# A nanobody against a GNAT acetyltransferase from Bacillota

The site on this GNAT family acetyltransferase from Bacillota poses a problem of mixed chemistry. Aromatic and aliphatic side chains from its helices and loops lie among acidic residues and the polar backbone of a strand, so a binder has to cover greasy surface without leaving those polar groups unpartnered. All structures and outcomes here are predictions, untested by experiment.

Target sequence: MKILKIKALDQETENKLLVIWESSVRATHNFLSDPEINNIKKYVPHALRRVSHLIVAYDENEPVAFMGINDRKLEMLFVDANQRGNGIGKALITYGIHNLDINELAVNEQNPGARGFMNIWDLKQ

Starting nanobody: QVQLVESGGGLVRPGGSLRLSCAASGSIGGFDEMGWYRQAPGKQRELVARISIGGSTGYADSVKGRFTISRDNAKNAVYLQMNSLKPEDTAVYYCNAENLVLSGAEYWGQGTQVTVSS

Predicted structure:
Amino acid sequence: MKILKIKALDQETENKLLVIWESSVRATHNFLSDPEINNIKKYVPHALRRVSHLIVAYDENEPVAFMGINDRKLEMLFVDANQRGNGIGKALITYGIHNLDINELAVNEQNPGARGFMNIWDLKQ
Amino acid sequence: QVQLVESGGGLVRPGGSLRLSCAASGSIGGFDEMGWYRQAPGKQRELVARISIGGSTGYADSVKGRFTISRDNAKNAVYLQMNSLKPEDTAVYYCNAENLVLSGAEYWGQGTQVTVSS
């Protein structure tokens, strides 16, 4: 598995990251309808282009996960549903800590009374 | 700086009703999903109900037919109408909101106590 920072997001890479985003969302939010997912998906390219650091994990040269970082804060973390439980999310976070000095890992930690709920992509794990 | 504030909890007799409200203050845009979870003493927090920005709903089997979730997108608010309450519904109820484009943008309230007792 290889972890690389994207310097310039081209359309082919963006499309592959959208597939990862959709795979992750469908696996974790199975009551959403196709029209609802497609409507949310329209905003993902803008978010991908806005992050100051876009980091992609590859398996055999195919993107399988990505994270987006702004100002040392992790804003996006998505792993392909078929790759869940393989430690890819942890590997991306570890890369961000060591190479991008991220210091704000989990939005969930901003609500301390709600600790105890974690999906696979919660940042504190 | 998003804060979720729950209200409407309390003590109620079996068969009674309560309406929980949760409003988000601050904004990073709308939330794709909002919902309610609950945690009884000594138990894990469990999903009660979720509602998408488009109005699709999901319910735990234990509350189907008795609880109704709704939301007001203009106010970033979510509501839970709880009817036919049972002692086993006793728990702290937590509001939750999530943006699905920003995977780390999930927020929780501090919780409101619901007690169903004779």
């Amino acid at each position: 598995m290889k972890i690389l920072k994207i310097k310039a997001l081209d359309q082919e890479t963006e499309n592959k990251l959208l597939v990862i985003w959709e795979s992750s969302v469908r696996a974790t939010h199975n009551f959403l309808s196709d029209p609802e997912i497609n409507n949310i998906k329209k905003y993902v390219p803008h978010a991908l282009r806005r992050v100051s650091h876009l980091i992609v994990a590859y398996d055999e040269n195919e993107p399988v996960a990505f994270m987006g970082i702004n100002d040392r804060k992790l804003e996006m973390l998505f792993v392909d549903a078929n790759q869940r439980g393989n430690g890819i999310g942890k590997a991306l976070i570890t890369y961000g800590i060591h190479n991008l000095d991220i210091n704000e890992l989990a939005v969930n930690e901003q609500n301390p009374g709600a600790r105890g709920f974690m999906n696979i992509w919660d940042l504190k794990q | 700086q998003v804060q979720l504030v729950e209200s409407g909890g309390g003590l109620v007799r079996p068969g009674g009703s309560l309406r929980l409200s949760c409003a988000a203050s601050g904004s990073i845009g709308g939330f794709d999903e909002m919902g309610w979870y609950r945690q009884a003493p000594g138990k894990q927090r469990e999903l009660v109900a979720r509602i998408s920005i488009g109005g699709s709903t999901g319910y735990a089997d234990s509350v189907k037919g008795r609880f109704t979730i709704s939301r007001d997108n203009a106010k970033n608010a979510v509501y839970l109408q709880m009817n036919s309450l049972k002692p086993e519904d006793t728990a702290v109820y937590y509001c939750n909101a999530e943006n699905l484009v920003l995977s780390g943008a999930e927020y929780w309230g501090q919780g409101t106590q619901v007690t169903v007792s004779s």

Residues are numbered sequentially along each chain, not by an antibody scheme. Each design made one change to the template, the best nanobody up to that point.

## CDR3, CDR1 and the target's His29 loop

Leu100Arg, in CDR3, was predicted to diminish binding sharply. The leucine had rested against the target's His29 and Ile40, with its backbone hydrogen-bonded to Trp21. With arginine the complex could not be modelled reliably, perhaps because a long, charged side chain suits this largely nonpolar spot poorly.

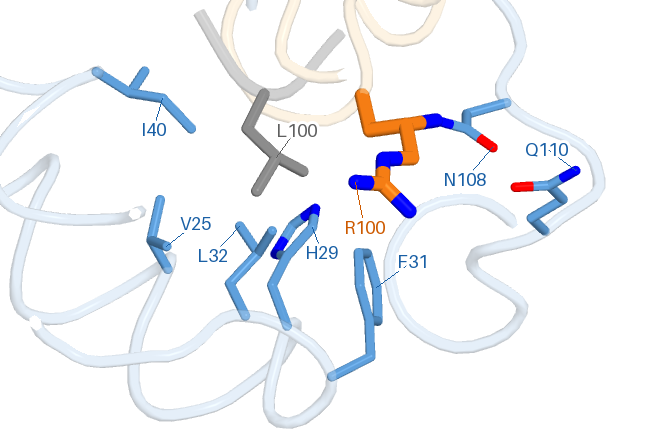
Leu100Arg, with the old side chain in gray, the new one in orange and target residues, including His29 and Ile40, in blue. Each close-up shows one of several predicted models, with close polar atoms joined by dashes; the text follows the consensus of the predictions, so the two can differ.

Ala105Val, further along CDR3, left predicted binding essentially unchanged. Neither residue made a lasting contact with the target, and although the nanobody settled differently, the template kept alanine.

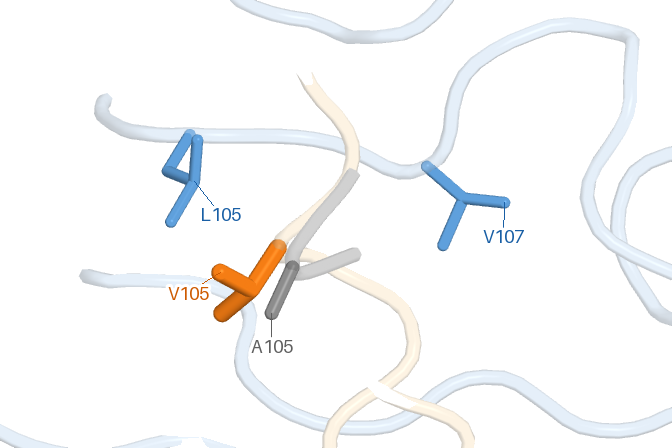
Ala105Val with the target's Leu105 and Val107.

In CDR1, Glu33Arg was predicted to diminish binding. The glutamate had lain against the target's His29 and Phe31, whereas the arginine design had no dependable placement. An acid can accept a hydrogen bond from histidine, and reversing the charge while lengthening the side chain may have spoiled that pairing.

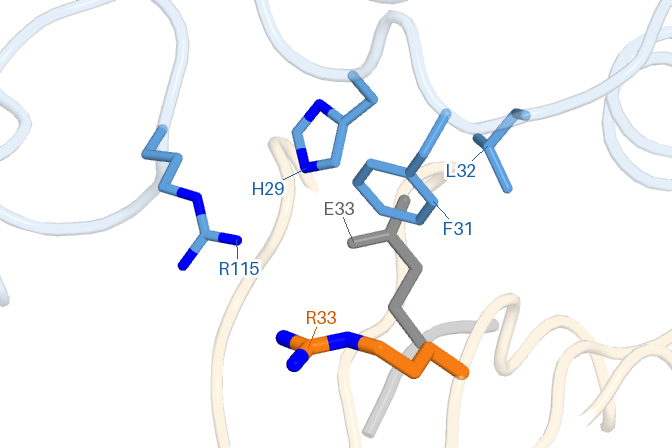
Glu33Arg beside the target's His29, Phe31 and Leu32.

Leu100Asn brought a steep drop in predicted binding. Leucine's contacts with the target's Trp21, His29 and Ile40 again gave way to an uncertain complex. Asparagine is neutral and close to leucine in size, which suggested that polarity alone could upset this CDR3 position.

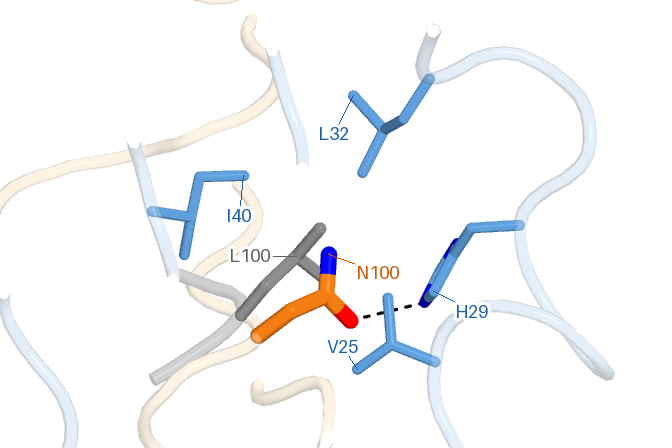
Leu100Asn among the target's Val25, His29, Leu32 and Ile40.

## CDR3 between the target's helices and strand

Gly104Leu was predicted to diminish binding. This CDR3 glycine had only grazed the target's Glu75 and Asn108. Leucine reached Leu74 and Ile120 on the target, but the nanobody moved and its Glu33 lost touch with the target's His29. The added bulk seemed to be accommodated at a cost elsewhere.

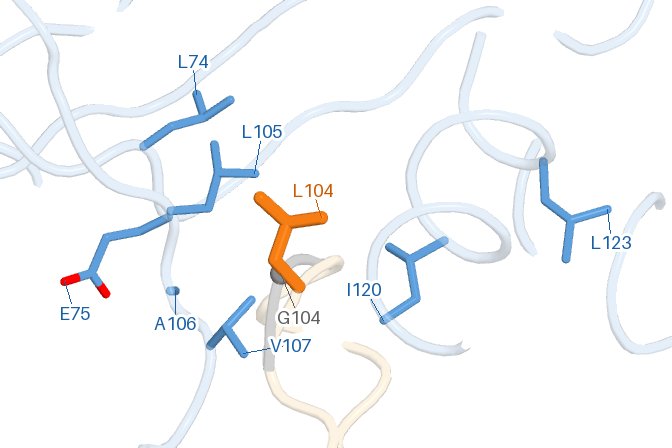
Gly104Leu near the target's Leu74, Glu75 and Ile120.

For Val101Pro, the prediction was greatly diminished binding. Valine had sat against Tyr43 and Val44 of a target helix, and the proline design gave no trustworthy arrangement. Proline restricts the backbone and lacks valine's branch, either of which could have disturbed the fit of CDR3.

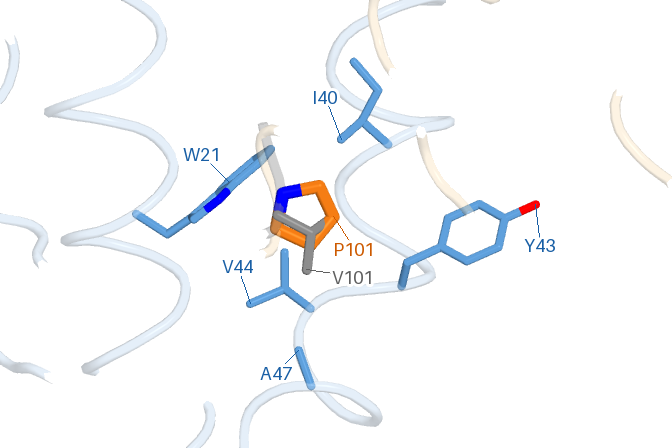
Val101Pro facing the target's Ile40, Tyr43 and Val44.

Gly104Ala was predicted to boost binding, and it became the template. Where glycine had made glancing contact, alanine nestled against the target's Leu74 and Glu75 and formed a main-chain hydrogen bond with Glu75. The nanobody's Glu33 also gained contact with the target's Leu32. A methyl group probably filled a little space and steadied the loop along the strand.

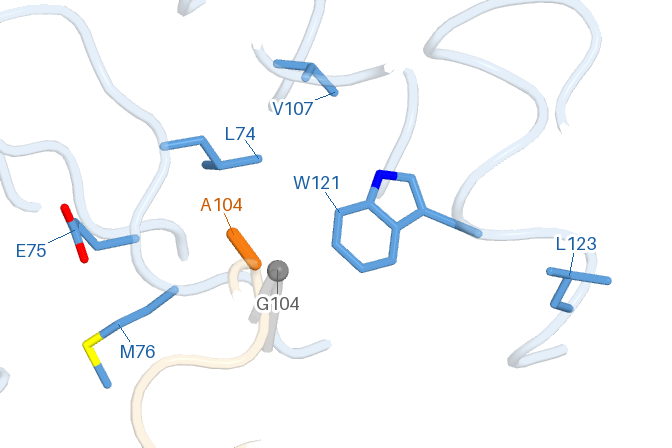
Gly104Ala beside the target's Leu74, Glu75 and Met76.

Next door, Ser103Asn gave a further boost in predicted binding and was carried forward. Like serine, asparagine paired its backbone with the target's Glu75, hydrogen-bonded to the backbone of Leu77 and lay against Phe78. Serine's backbone hydrogen bond to the target's Lys124 disappeared, so the contacts alone did not explain the gain.

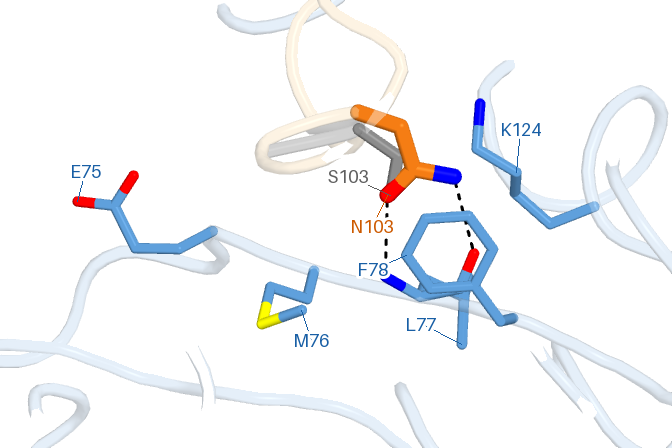
Ser103Asn with the target's Glu75, Leu77, Phe78 and Lys124.

On this template, Leu100Ile was predicted to diminish binding severely. Isoleucine kept the backbone bond to the target's Trp21 but met Val25 instead of His29 and Ile40. The nanobody shifted, bringing its Leu102 onto the target's Met76, while its Asp32 left the target's Ile40 and its Glu106 left the target's Gln110 and Asn111. Together with arginine and asparagine, this implied that the position needed leucine's shape as well as its hydrophobicity.

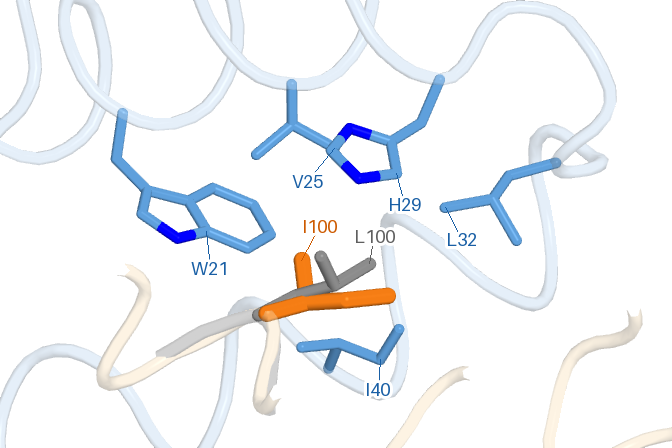
Leu100Ile among the target's Trp21, Val25, His29 and Ile40.

Predicted binding fell heavily with Asn103Glu. Glutamate still touched the target's Phe78, but both of asparagine's hydrogen bonds, to Glu75 and Leu77, were gone. The nanobody was displaced, and its Glu106 parted from the target's Gln110 and Asn111. Unlike serine and asparagine, glutamate's side chain cannot donate a hydrogen bond, and its charge may have been unwelcome near the target's Glu75.

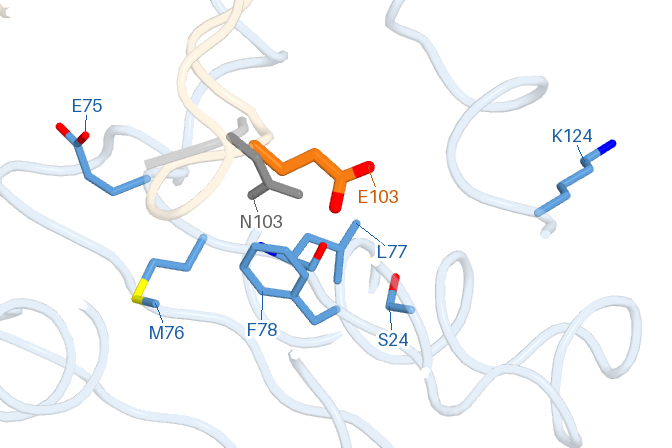
Asn103Glu alongside the target's Glu75, Leu77 and Phe78.

Val101Ala was predicted to diminish binding. Valine's firm contact with the target's Tyr43 and Val44 was replaced by faint brushes with Trp21, Ile40, Val44, Met76 and Phe78, and the nanobody's Glu106 lost the target's Gln110 and Asn111. A lone methyl was probably too small for this hydrophobic recess.

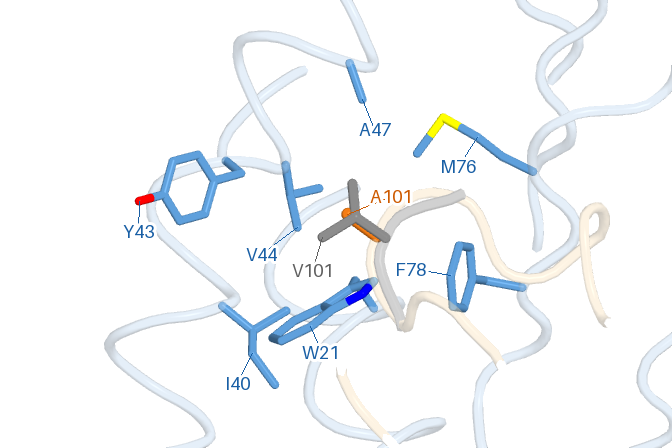
Val101Ala surrounded by the target's Trp21, Tyr43, Val44 and Phe78.

With Ala104Arg, binding was predicted to diminish by a wide margin. Arginine preserved alanine's contacts with the target's Leu74 and Glu75, including the main-chain bond, and added a salt bridge to Glu75. However, the nanobody was repositioned and its Glu106 lost a backbone bond to the target's Gln110. The charge pair apparently could not pay for accommodating so long a side chain.

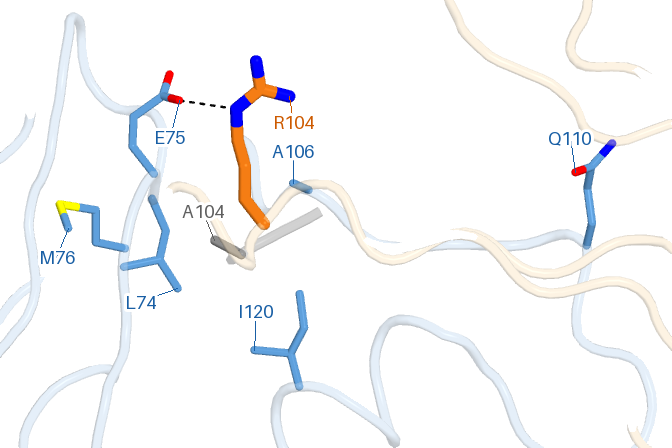
Ala104Arg near the target's Leu74, Glu75 and Gln110.

## CDR2 at the target's Glu36 and Phe31

Gly54Ala made no real difference to predicted binding and was not kept. It turned a slight touch on the target's Glu36 into closer contact, but a methyl group has little to offer a carboxylate.

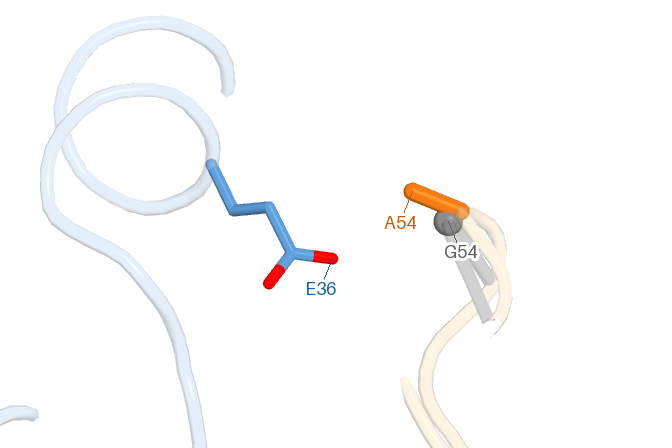
Gly54Ala next to the target's Glu36.

Gly58Asp was predicted to boost binding and joined the template. Glycine had scarcely reached the target's Phe31, whereas aspartate lay against it. The extra contact or a less flexible CDR2 may have helped, though no role for the charge was evident. The nanobody's Glu106 lost the target's Gln110 and Asn111 here too, so those contacts were unlikely to explain the earlier declines by themselves.

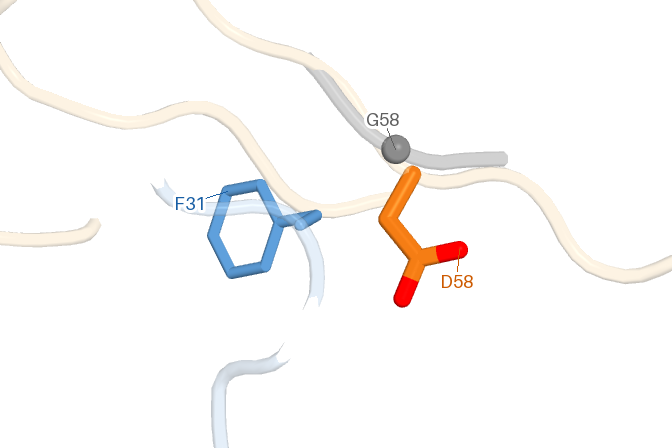
Gly58Asp next to the target's Phe31.

## The flanks of CDR3 and CDR2

Ala104Tyr diminished predicted binding. Tyrosine retained alanine's contacts and main-chain bond at the target's Leu74 and Glu75 and extended to Leu77, Val107, Gln110 and Trp121, while the nanobody's Leu102 met the target's Met76. The broader contact did not account for the decline, but leucine, arginine and tyrosine together suggested that bulk was costly at this CDR3 position.

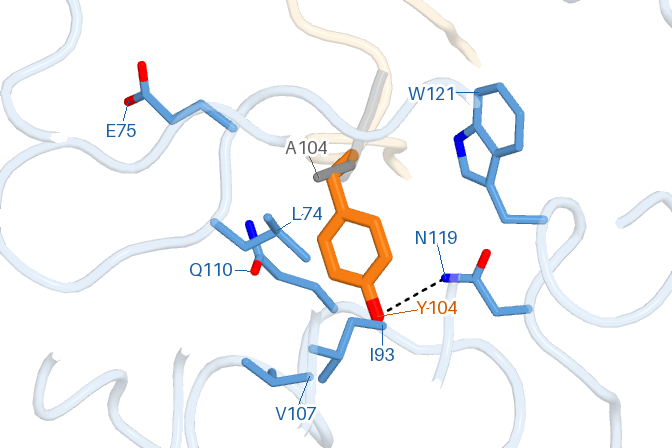
Ala104Tyr with the target's Leu74, Glu75, Val107, Gln110 and Trp121.

Predicted binding held about level with Leu102His. Leucine had skimmed the target's Ala47, Glu75 and Met76, and histidine settled against Ala47. This CDR3 side chain seemed to contribute little, and leucine stayed.

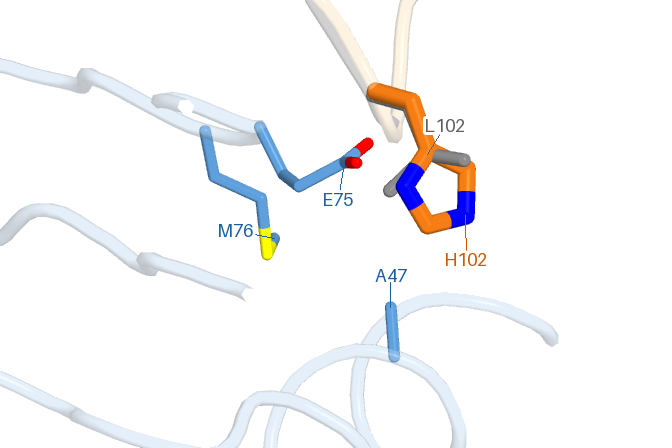
Leu102His near the target's Ala47, Glu75 and Met76.

Thr57Ile, in CDR2, was likewise predicted to leave binding much as it was. Both residues only brushed the target's Phe31, so the added hydrophobicity probably had little to act on, and threonine remained.

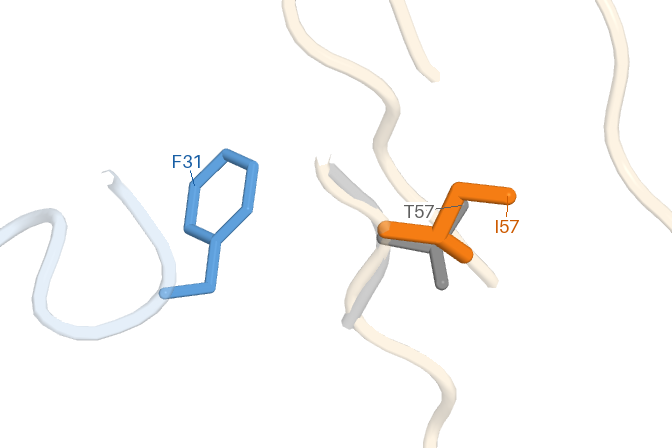
Thr57Ile near the target's Phe31.

## The interface as a whole

The best design was Gly58Asp/Ser103Asn/Gly104Ala. Its interface was modelled with confidence, and it was predicted to bind far better than the starting nanobody.

Final nanobody: QVQLVESGGGLVRPGGSLRLSCAASGSIGGFDEMGWYRQAPGKQRELVARISIGGSTDYADSVKGRFTISRDNAKNAVYLQMNSLKPEDTAVYYCNAENLVLNAAEYWGQGTQVTVSS

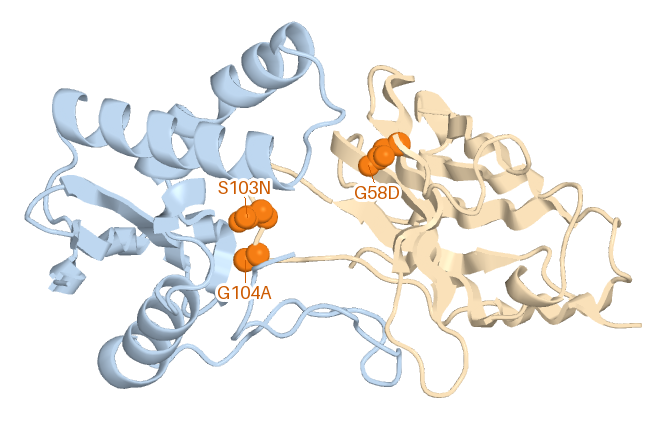
The final complex, with the target in pale blue, the nanobody in pale orange and the side chains of Gly58Asp/Ser103Asn/Gly104Ala as orange spheres.

The predictions favored an interface carried by a closely fitted CDR3. The nanobody needed leucine at position 100, against the target's His29 and Ile40, and valine at 101, against Tyr43 and Val44. Along the target's strand, they favored a short, neutral hydrogen-bonding residue at nanobody position 103, asparagine over serine, and alanine at 104, both pairing their backbones with the target's Glu75.

Outside CDR3, the models preferred glutamate over arginine at nanobody position 33, beside the target's His29, and aspartate over glycine at 58, against its Phe31. The nanobody's hydrogen bonds from Glu98 to the target's His29, and from Ser52 and Ser56 to the target's Glu36, were present at both start and finish but were never varied. Nanobody positions 54, 57, 102 and 105 each tolerated the one change tried.

The predictions argued against polar or β-branched residues at nanobody position 100, proline or a smaller side chain at 101, glutamate at 103, and anything bulky at 104, even when it offered a salt bridge or more contact.